# Edits to a nanobody directed at a Halobacteriales thioredoxin

Target, thiol reductase thioredoxin from unclassified Halobacteriales: MSVRLKDFYADWCGPCKTQDPILEEVEEDWEAVEFQKVNVDEQQETANEYQVRSLPTLVVENDEGVVERFIGVTQRDDIETALERASA

Starting nanobody (VHH): QVQLVESGGGLVQAGGSLRLSCAASGITFNIVFMGWYRQAPGKERELVAGIQLADGKTYYADSVKGRFTISRDNAKNTVYLQMNSLKPEDTAVYYCAAVLETPYYLFYWGQGTQVTVSS

Structure prediction before any mutation:
């Protein structure tokens, strides 16, 4: 079961910086999940593939596809619930 | 009702210059970022130049550094892109983008203006 979390951000995005420490804490407890940062201004084909229209955007996915999408600064509890669902 | 109106595109010979402008209207939230993106035939849209409106920090693609300059005029909701030393590779539709501060950063796009650089 391959679980991934994509963090779509931009260098000019203030709320994206607020999201960063939350994700760092989650990552410490979820070592089996691959956390990927996607800069929408440098990796625009990936941002387009996931239809990212707002920042920050988090996408939780597994081998079956996208499990959950979050728009805006997302708290730990919501992220972890999606990670649990993607791992089941 | 947010509107971004681009102008200044057109046909120009290589080595020439163009100045694009983008005026935003219908704004009910703070604009935090304005920028120019371009999409050439068969390619993905890419950031060309952007400016943070709060502090004026600018961002440029490596391919345009030293040739293009983004600026903001006395009108706070208007940005310009001065494009110098144009190359055929700069041929694209240029889109103005504005990012508004709602509960999250939401992108708004103009309809685009064609820039064609002939060799």
């Amino acid at each position: 079961m391959s679980v991934r979390l994509k963090d779509f951000y931009a260098d000019w995005c203030g709320p994206c910086k607020t999201q960063d420490p939350i994700l760092e804490e989650v990552e410490e407890d979820w070592e089996a999940v691959e956390f990927q940062k996607v800069n929408v201004d440098e990796q625009q084909e990936t941002a387009n593939e996931y239809q990212v229209r707002s920042l920050p955007t988090l996408v939780v996915e597994n081998d079956e596809g996208v499990v959950e999408r979050f728009i805006g600064v997302t708290q730990r509890d919501d992220i972890e619930t999606a990670l649990e669902r993607a791992s089941a | 009702q947010v509107q971004l109106v681009e102008s200044g595109g057109g046909l120009v010979q290589a080595g020439g210059s163009l100045r694009l402008s983008c005026a935003a209207s219908g704004i009910t939230f703070n604009i935090v970022f304005m920028g120019w993106y371009r999409q050439a035939p068969g390619k993905e849209r890419e950031l060309v130049a952007g400016i943070q409106l709060a502090d004026g920090k600018t961002y440029y693609a490596d391919s345009v550094k030293g040739r293009f300059t983004i600026s903001r005029d006395n009108a706070k909701n208007t940005v310009y892109l001065q494009m110098n030393s144009l190359k055929p590779e700069d041929t694209a539709v240029y889109y103005c983008a504005a990012v508004l501060e709602t509960p999250y950063y939401l992108f708004y796009w103009g309809q685009g203006t064609q820039v064609t650089v002939s060799s």

The site lay around the target's W12, C13, G14 and P15, part of the familiar thioredoxin active-site motif. It also took in loop residues D11, D41, R53, S54, L55 and G72, strand residue I71, and helical residues Q44, E45 and N48. Each chain is numbered sequentially, without an antibody numbering scheme. All structures and binding effects reported here were computed, and none was measured in a laboratory.

In the starting model, the binder's F33, Q52, Y59, V99, Y105 and F107 surrounded target W12, while its CDR3 loop ran alongside target residues 53 to 55. From the binder's framework, Y37 and L47 met target D41, and E44 met target E45 and N48. Every edit was made in the binder, and each mutant was built from and compared with the best design up to that point, called the reference.

1. M34R replaced a CDR1 methionine that made no stable contact with the target. With this edit, the model suggested, the binder might well bind more avidly, and the mutant became the reference. R34 also stayed clear of the target, so the contacts did not explain the gain.

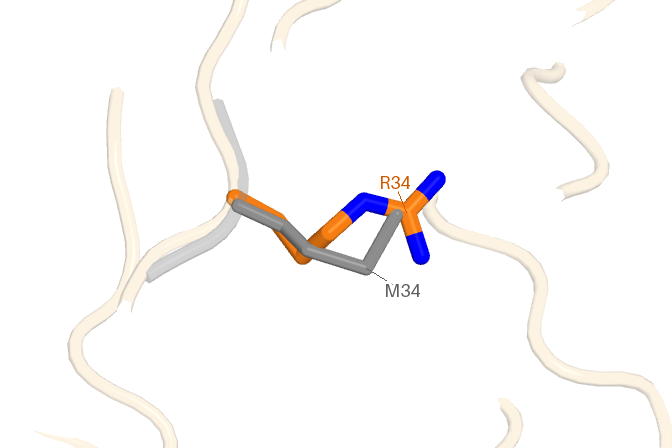
The M34R edit, with no target residue near enough to draw; close-ups show the old side chain in gray, the new one in orange and target residues in blue. The close-ups each come from a single predicted structure, whose polar contacts are dashed; the text follows the consensus of the predictions, so the two can differ.

2. F33Y/T102V/P103G changed a CDR1 phenylalanine that rested against target W12 and two CDR3 residues that lay off the interface. The combination was expected to improve binding and was carried forward. Y33 kept the contact with W12 and added a hydrogen bond to it, while V102 and G103 remained out of contact. Tyrosine offers the same ring plus a hydroxyl, which may have helped. Exchanging proline for glycine could also have relaxed the loop, and the effects could not be separated.

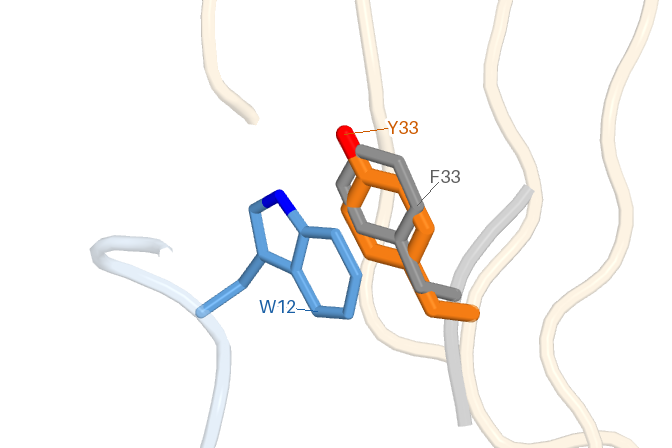
The binder's F33Y edit beside target W12.

3. Y105R replaced a CDR3 tyrosine that lay against target W12, C13, P15 and L55 and formed a backbone-to-backbone hydrogen bond with L55. Swapping in arginine left a much weaker predicted binder, and the reference stood. The mutant could not be placed reliably on the target. This patch is largely nonpolar, and a flexible, charged side chain was probably a poor substitute for a flat ring.

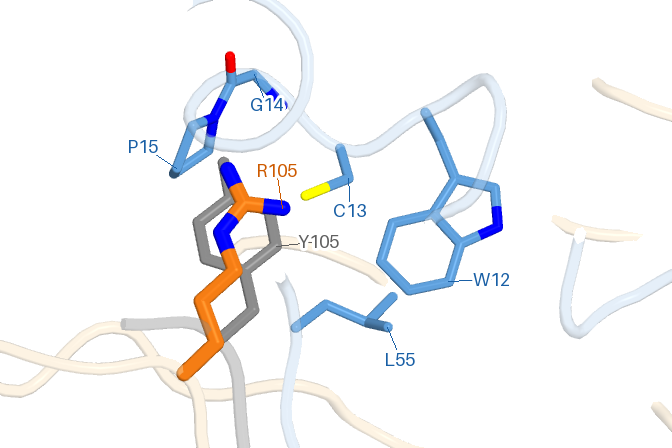
Y105R laid onto the earlier design's pose, with target W12, C13, G14, P15 and L55.

4. Y59E/Y105R paired the same arginine with an edit to a CDR2 tyrosine that touched target W12. Predicted affinity turned out far lower, and neither edit was kept. Again no dependable binding mode emerged. Y105R had been enough to cause such a loss alone, so the result showed only that glutamate at 59 did not rescue it.

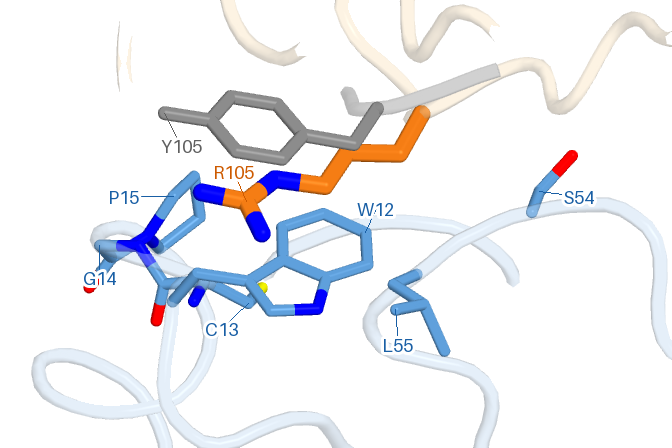
Y105R from the double mutant, laid onto the earlier design's pose near target W12, C13, P15 and L55.

5. Q52N/Y104H shortened a CDR2 glutamine that contacted target W12 and replaced a CDR3 tyrosine that lay against target S54 and I71. With these edits, the binder was predicted to bind more avidly, and the mutant became the reference. N52 only grazed W12 in this model, and H104 retained I71 but not S54. Smaller side chains may have fitted more easily, but the reduced contacts gave no clear explanation, and neither edit was tested alone.

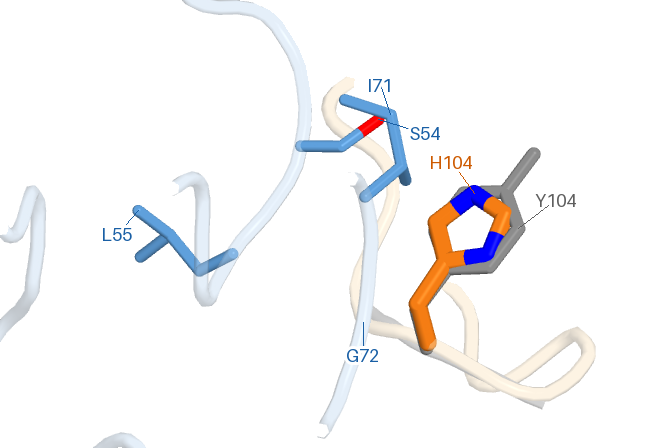
The binder's Y104H edit among target S54, L55, I71 and G72.

6. A54L/E101D changed a CDR2 and a CDR3 residue of the binder, neither in lasting contact with the target. The pair was expected to improve binding and was adopted. L54 and D101 likewise lay off the interface. An indirect effect on loop shape was possible, but no contact accounted for the improvement.

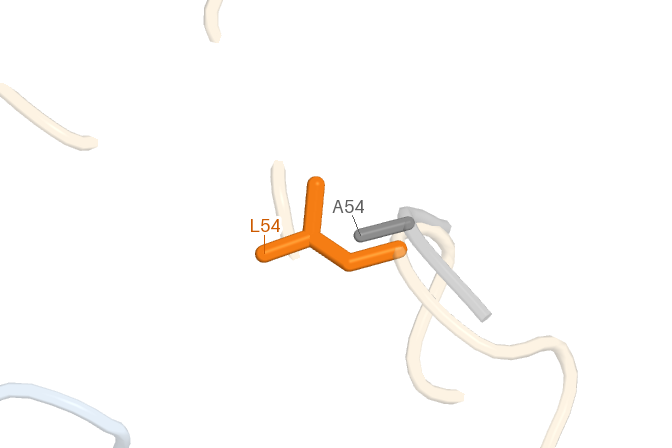
The binder's A54L edit, with no target residue close enough to be drawn.

7. V99W/Y105D enlarged a CDR3 valine that touched target W12 and replaced the tyrosine on the W12, C13, P15 and L55 patch. These swaps produced a far weaker binder in the calculation, and the reference was unchanged. The complex had no trustworthy predicted arrangement. A carboxylate is costly to bury against nonpolar groups, and tryptophan needs much more room than valine, so either edit could have been responsible.

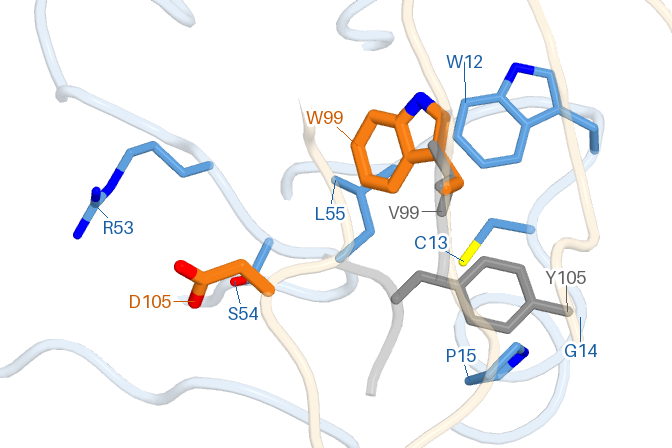
V99W and Y105D laid onto the earlier design's pose, with target residues 12 to 15 and 53 to 55.

8. Y105V put a small hydrophobic residue in place of the tyrosine covering target W12, C13, P15 and L55. Computed affinity turned out far lower, and the edit was discarded. The binder's position on the target became uncertain. Since valine is uncharged, unwanted charge could not be the whole explanation at this position. The patch appeared to need the reach and broad face of the ring.

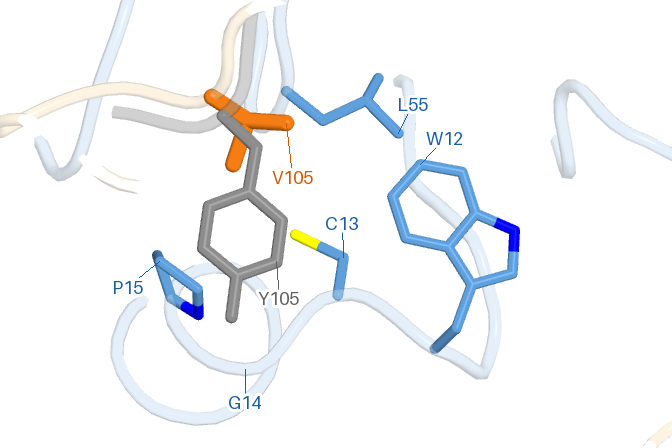
The binder's Y105V edit against target W12, C13, G14, P15 and L55.

9. N52F/Y105Q/L106Q altered the asparagine that now rested against target W12, the tyrosine on the active-site patch, and a CDR3 leucine that brushed target R53 and S54. With this set, the binder was predicted to bind much less avidly, and the reference was retained. No convincing complex was obtained. Loss of the ring at 105 was a likely cause, given the earlier single edits, and the effects at 52 and 106 remained unknown.

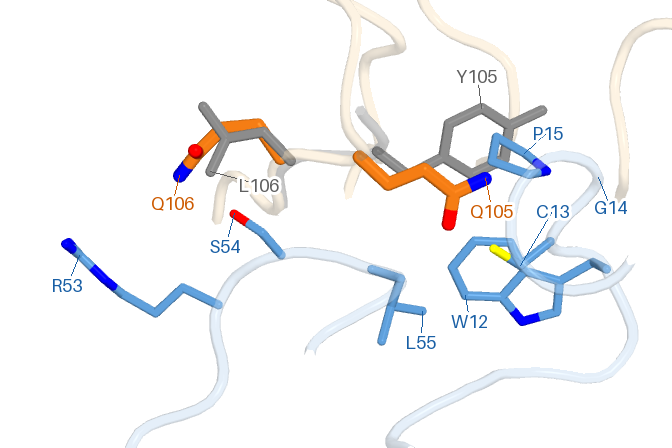
Y105Q and L106Q laid onto the earlier design's pose, with target residues 12 to 15 and 53 to 55.

10. Y33I/N52I/H104L introduced aliphatic side chains at two positions contacting target W12 and one contacting target I71. The combination was expected to weaken binding severely and was not kept. The mutant had no well-defined placement. Greater hydrophobicity evidently did not suffice, perhaps because branched chains matched these surfaces poorly, but no single edit could be blamed.

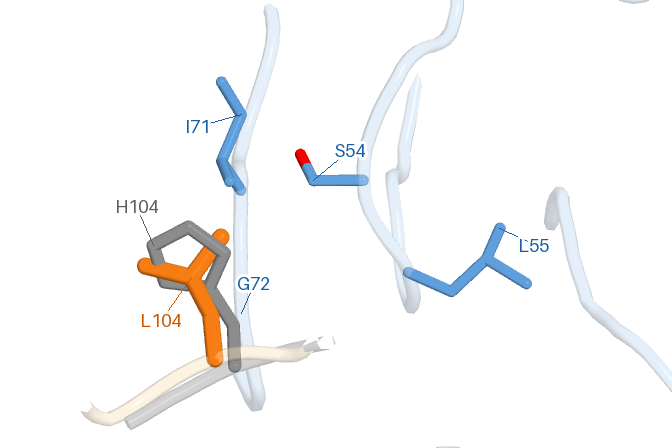
The binder's H104L edit near target S54, L55, I71 and G72.

11. Y59L/F107I replaced two aromatic residues. Y59 had touched target D11 and W12, while F107 in CDR3 had lain against target W12 and L55 and formed a backbone hydrogen bond with target R53. After both swaps, the modelled binder bound about as well as the reference, which stayed in place. L59 made only a glancing contact with W12. I107 lost W12 but lay against R53 and L55 and preserved the hydrogen bond. That bond needs no particular side chain, which, along with the retained nonpolar contact, may explain the tolerance.

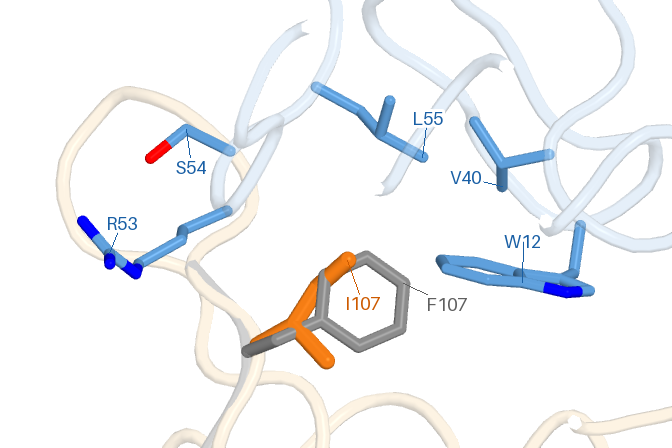
The binder's F107I edit with target W12, V40, R53, S54 and L55.

12. Y33L exchanged the CDR1 tyrosine lying against target W12 for leucine. Predicted affinity turned out far lower, and Y33 was retained. The calculation did not settle on a reliable complex. Phenylalanine and tyrosine had both supported the interface, so the missing hydroxyl was unlikely to be the main cause. Leucine more probably lacked the flat surface needed against the tryptophan.

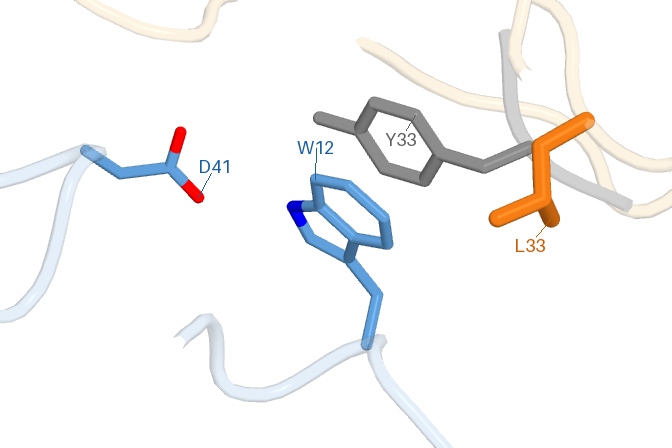
The binder's Y33L edit near target W12 and D41.

13. V99W, this time alone, enlarged the valine next to target W12. With this edit, the binder was modelled as binding much less avidly, and the reference stood. W99 reached target R53, S54 and L55 as well as W12, but other interactions disappeared. Binder Y37 lost its hydrogen bond to target D41, Y105 no longer lay against L55, and F107 came away from W12. The bulky ring probably wedged into space its neighbours needed, gaining contacts at the expense of the overall fit.

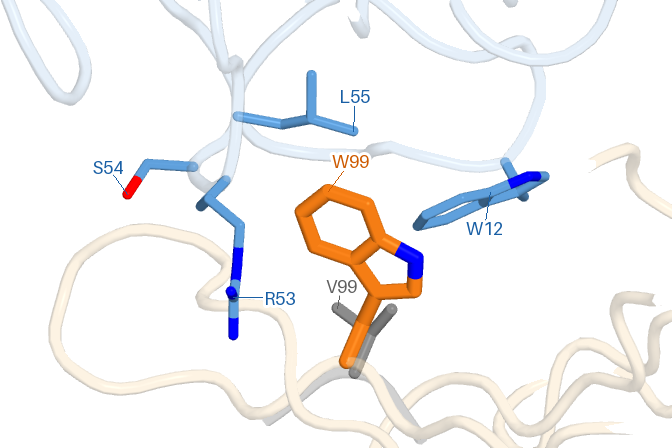
The binder's V99W edit among target W12, R53, S54 and L55.

14. N52Q/L106Y restored the original glutamine beside target W12 and enlarged the leucine that lightly contacted target R53 and S54. The pair was expected to weaken binding sharply and was dropped. Q52 still touched W12, and Y106 both lay against R53 and hydrogen-bonded to it, so the contacts did not explain the loss. Glutamine had been tolerated in earlier references, which cast some suspicion on L106Y, although that edit was not isolated.

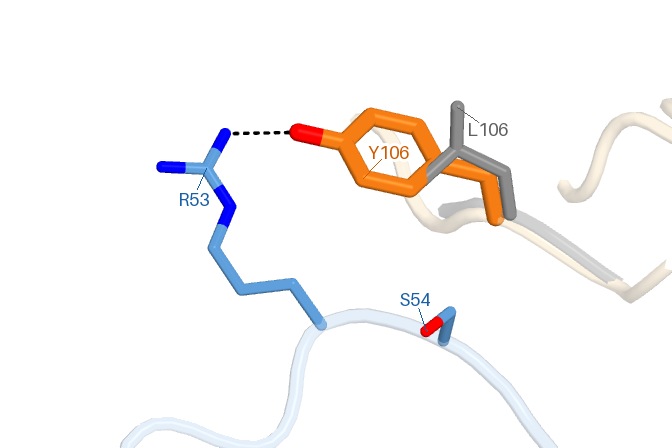
The binder's L106Y edit beside target R53 and S54.

15. Y33W placed a larger aromatic residue where tyrosine had met target W12. Swapping in tryptophan gave a much weaker predicted binder, and the edit was not kept. W33 made no persistent contact with the target. Aromatic character alone was therefore insufficient, and the position seemed to fit a single six-membered ring better than a fused pair.

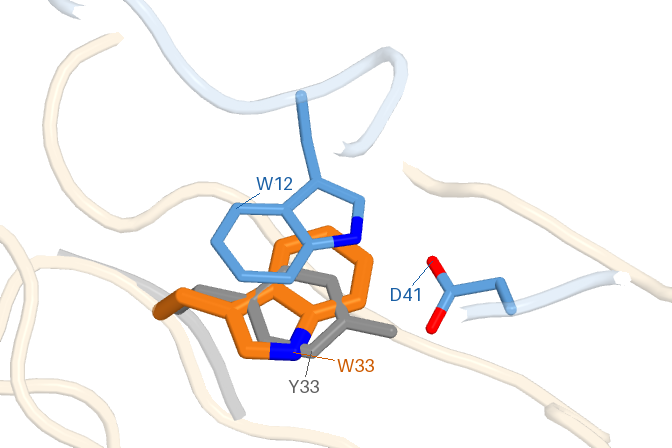
The binder's Y33W edit near target W12 and D41.

16. Y33R/Y105N replaced the tyrosine beside target W12 and the tyrosine spanning target W12, C13, P15 and L55. Computed affinity turned out far lower, leaving the reference unchanged. No credible bound arrangement was found. Both positions had already proved sensitive to single edits, and polar side chains probably replaced neither ring well, though their separate contributions were unresolved.

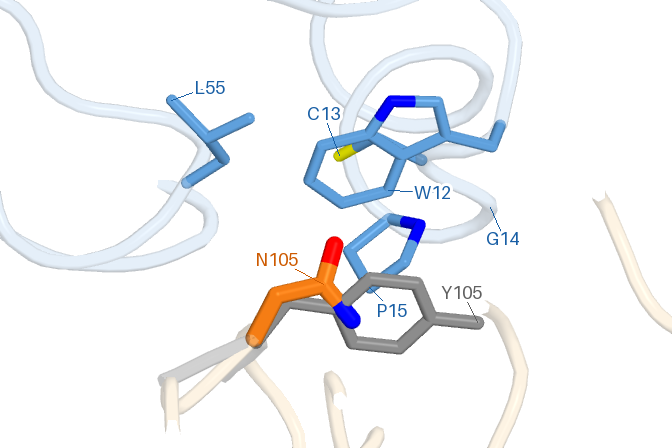
The binder's Y105N edit with target W12, C13, G14, P15 and L55.

The best design overall was mutant 6, carrying F33Y/M34R/Q52N/A54L/E101D/T102V/P103G/Y104H. It was predicted to bind far better than the starting nanobody, with a confidently modelled interface.

Final sequence: QVQLVESGGGLVQAGGSLRLSCAASGITFNIVYRGWYRQAPGKERELVAGINLLDGKTYYADSVKGRFTISRDNAKNTVYLQMNSLKPEDTAVYYCAAVLDVGHYLFYWGQGTQVTVSS

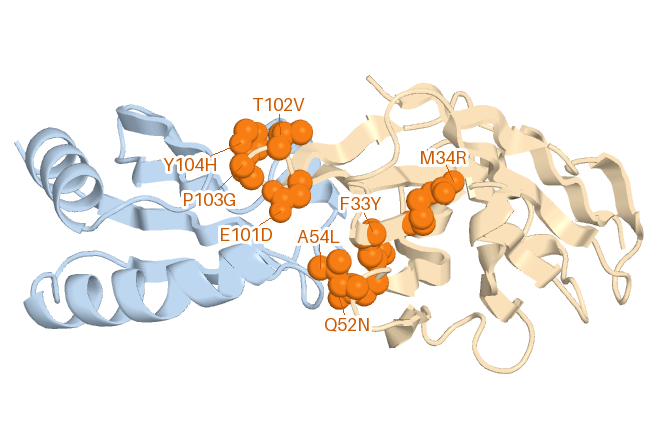
The final complex, with the target in pale blue, the binder in pale orange and the side chains that differ from the start as orange spheres.

Against this target, the predictions favored a binder that enclosed W12 and covered the adjoining C13, P15 and L55. Binder position 105 called for tyrosine, as every charged, polar or small aliphatic replacement came with a large predicted loss. Position 33 suited tyrosine or phenylalanine, but neither leucine nor tryptophan. The hydrogen bond from Y33 did not persist in the final model, suggesting that the ring mattered more. Position 99 favored compact valine over tryptophan.

Around this core, the best model had backbone hydrogen bonds from binder 105 and 107 to target L55 and R53, with binder N52 on target W12 and H104 on target I71. Framework residues Y37, L47 and E44, none of them varied, held target D41, Q44 and E45. Positions 59 and 107 accepted aliphatic side chains together with little predicted change, and some gains arose away from the interface. The predictions argued against removing the rings at 33 and 105, crowding the space around W12, or judging an edit by its added contacts alone.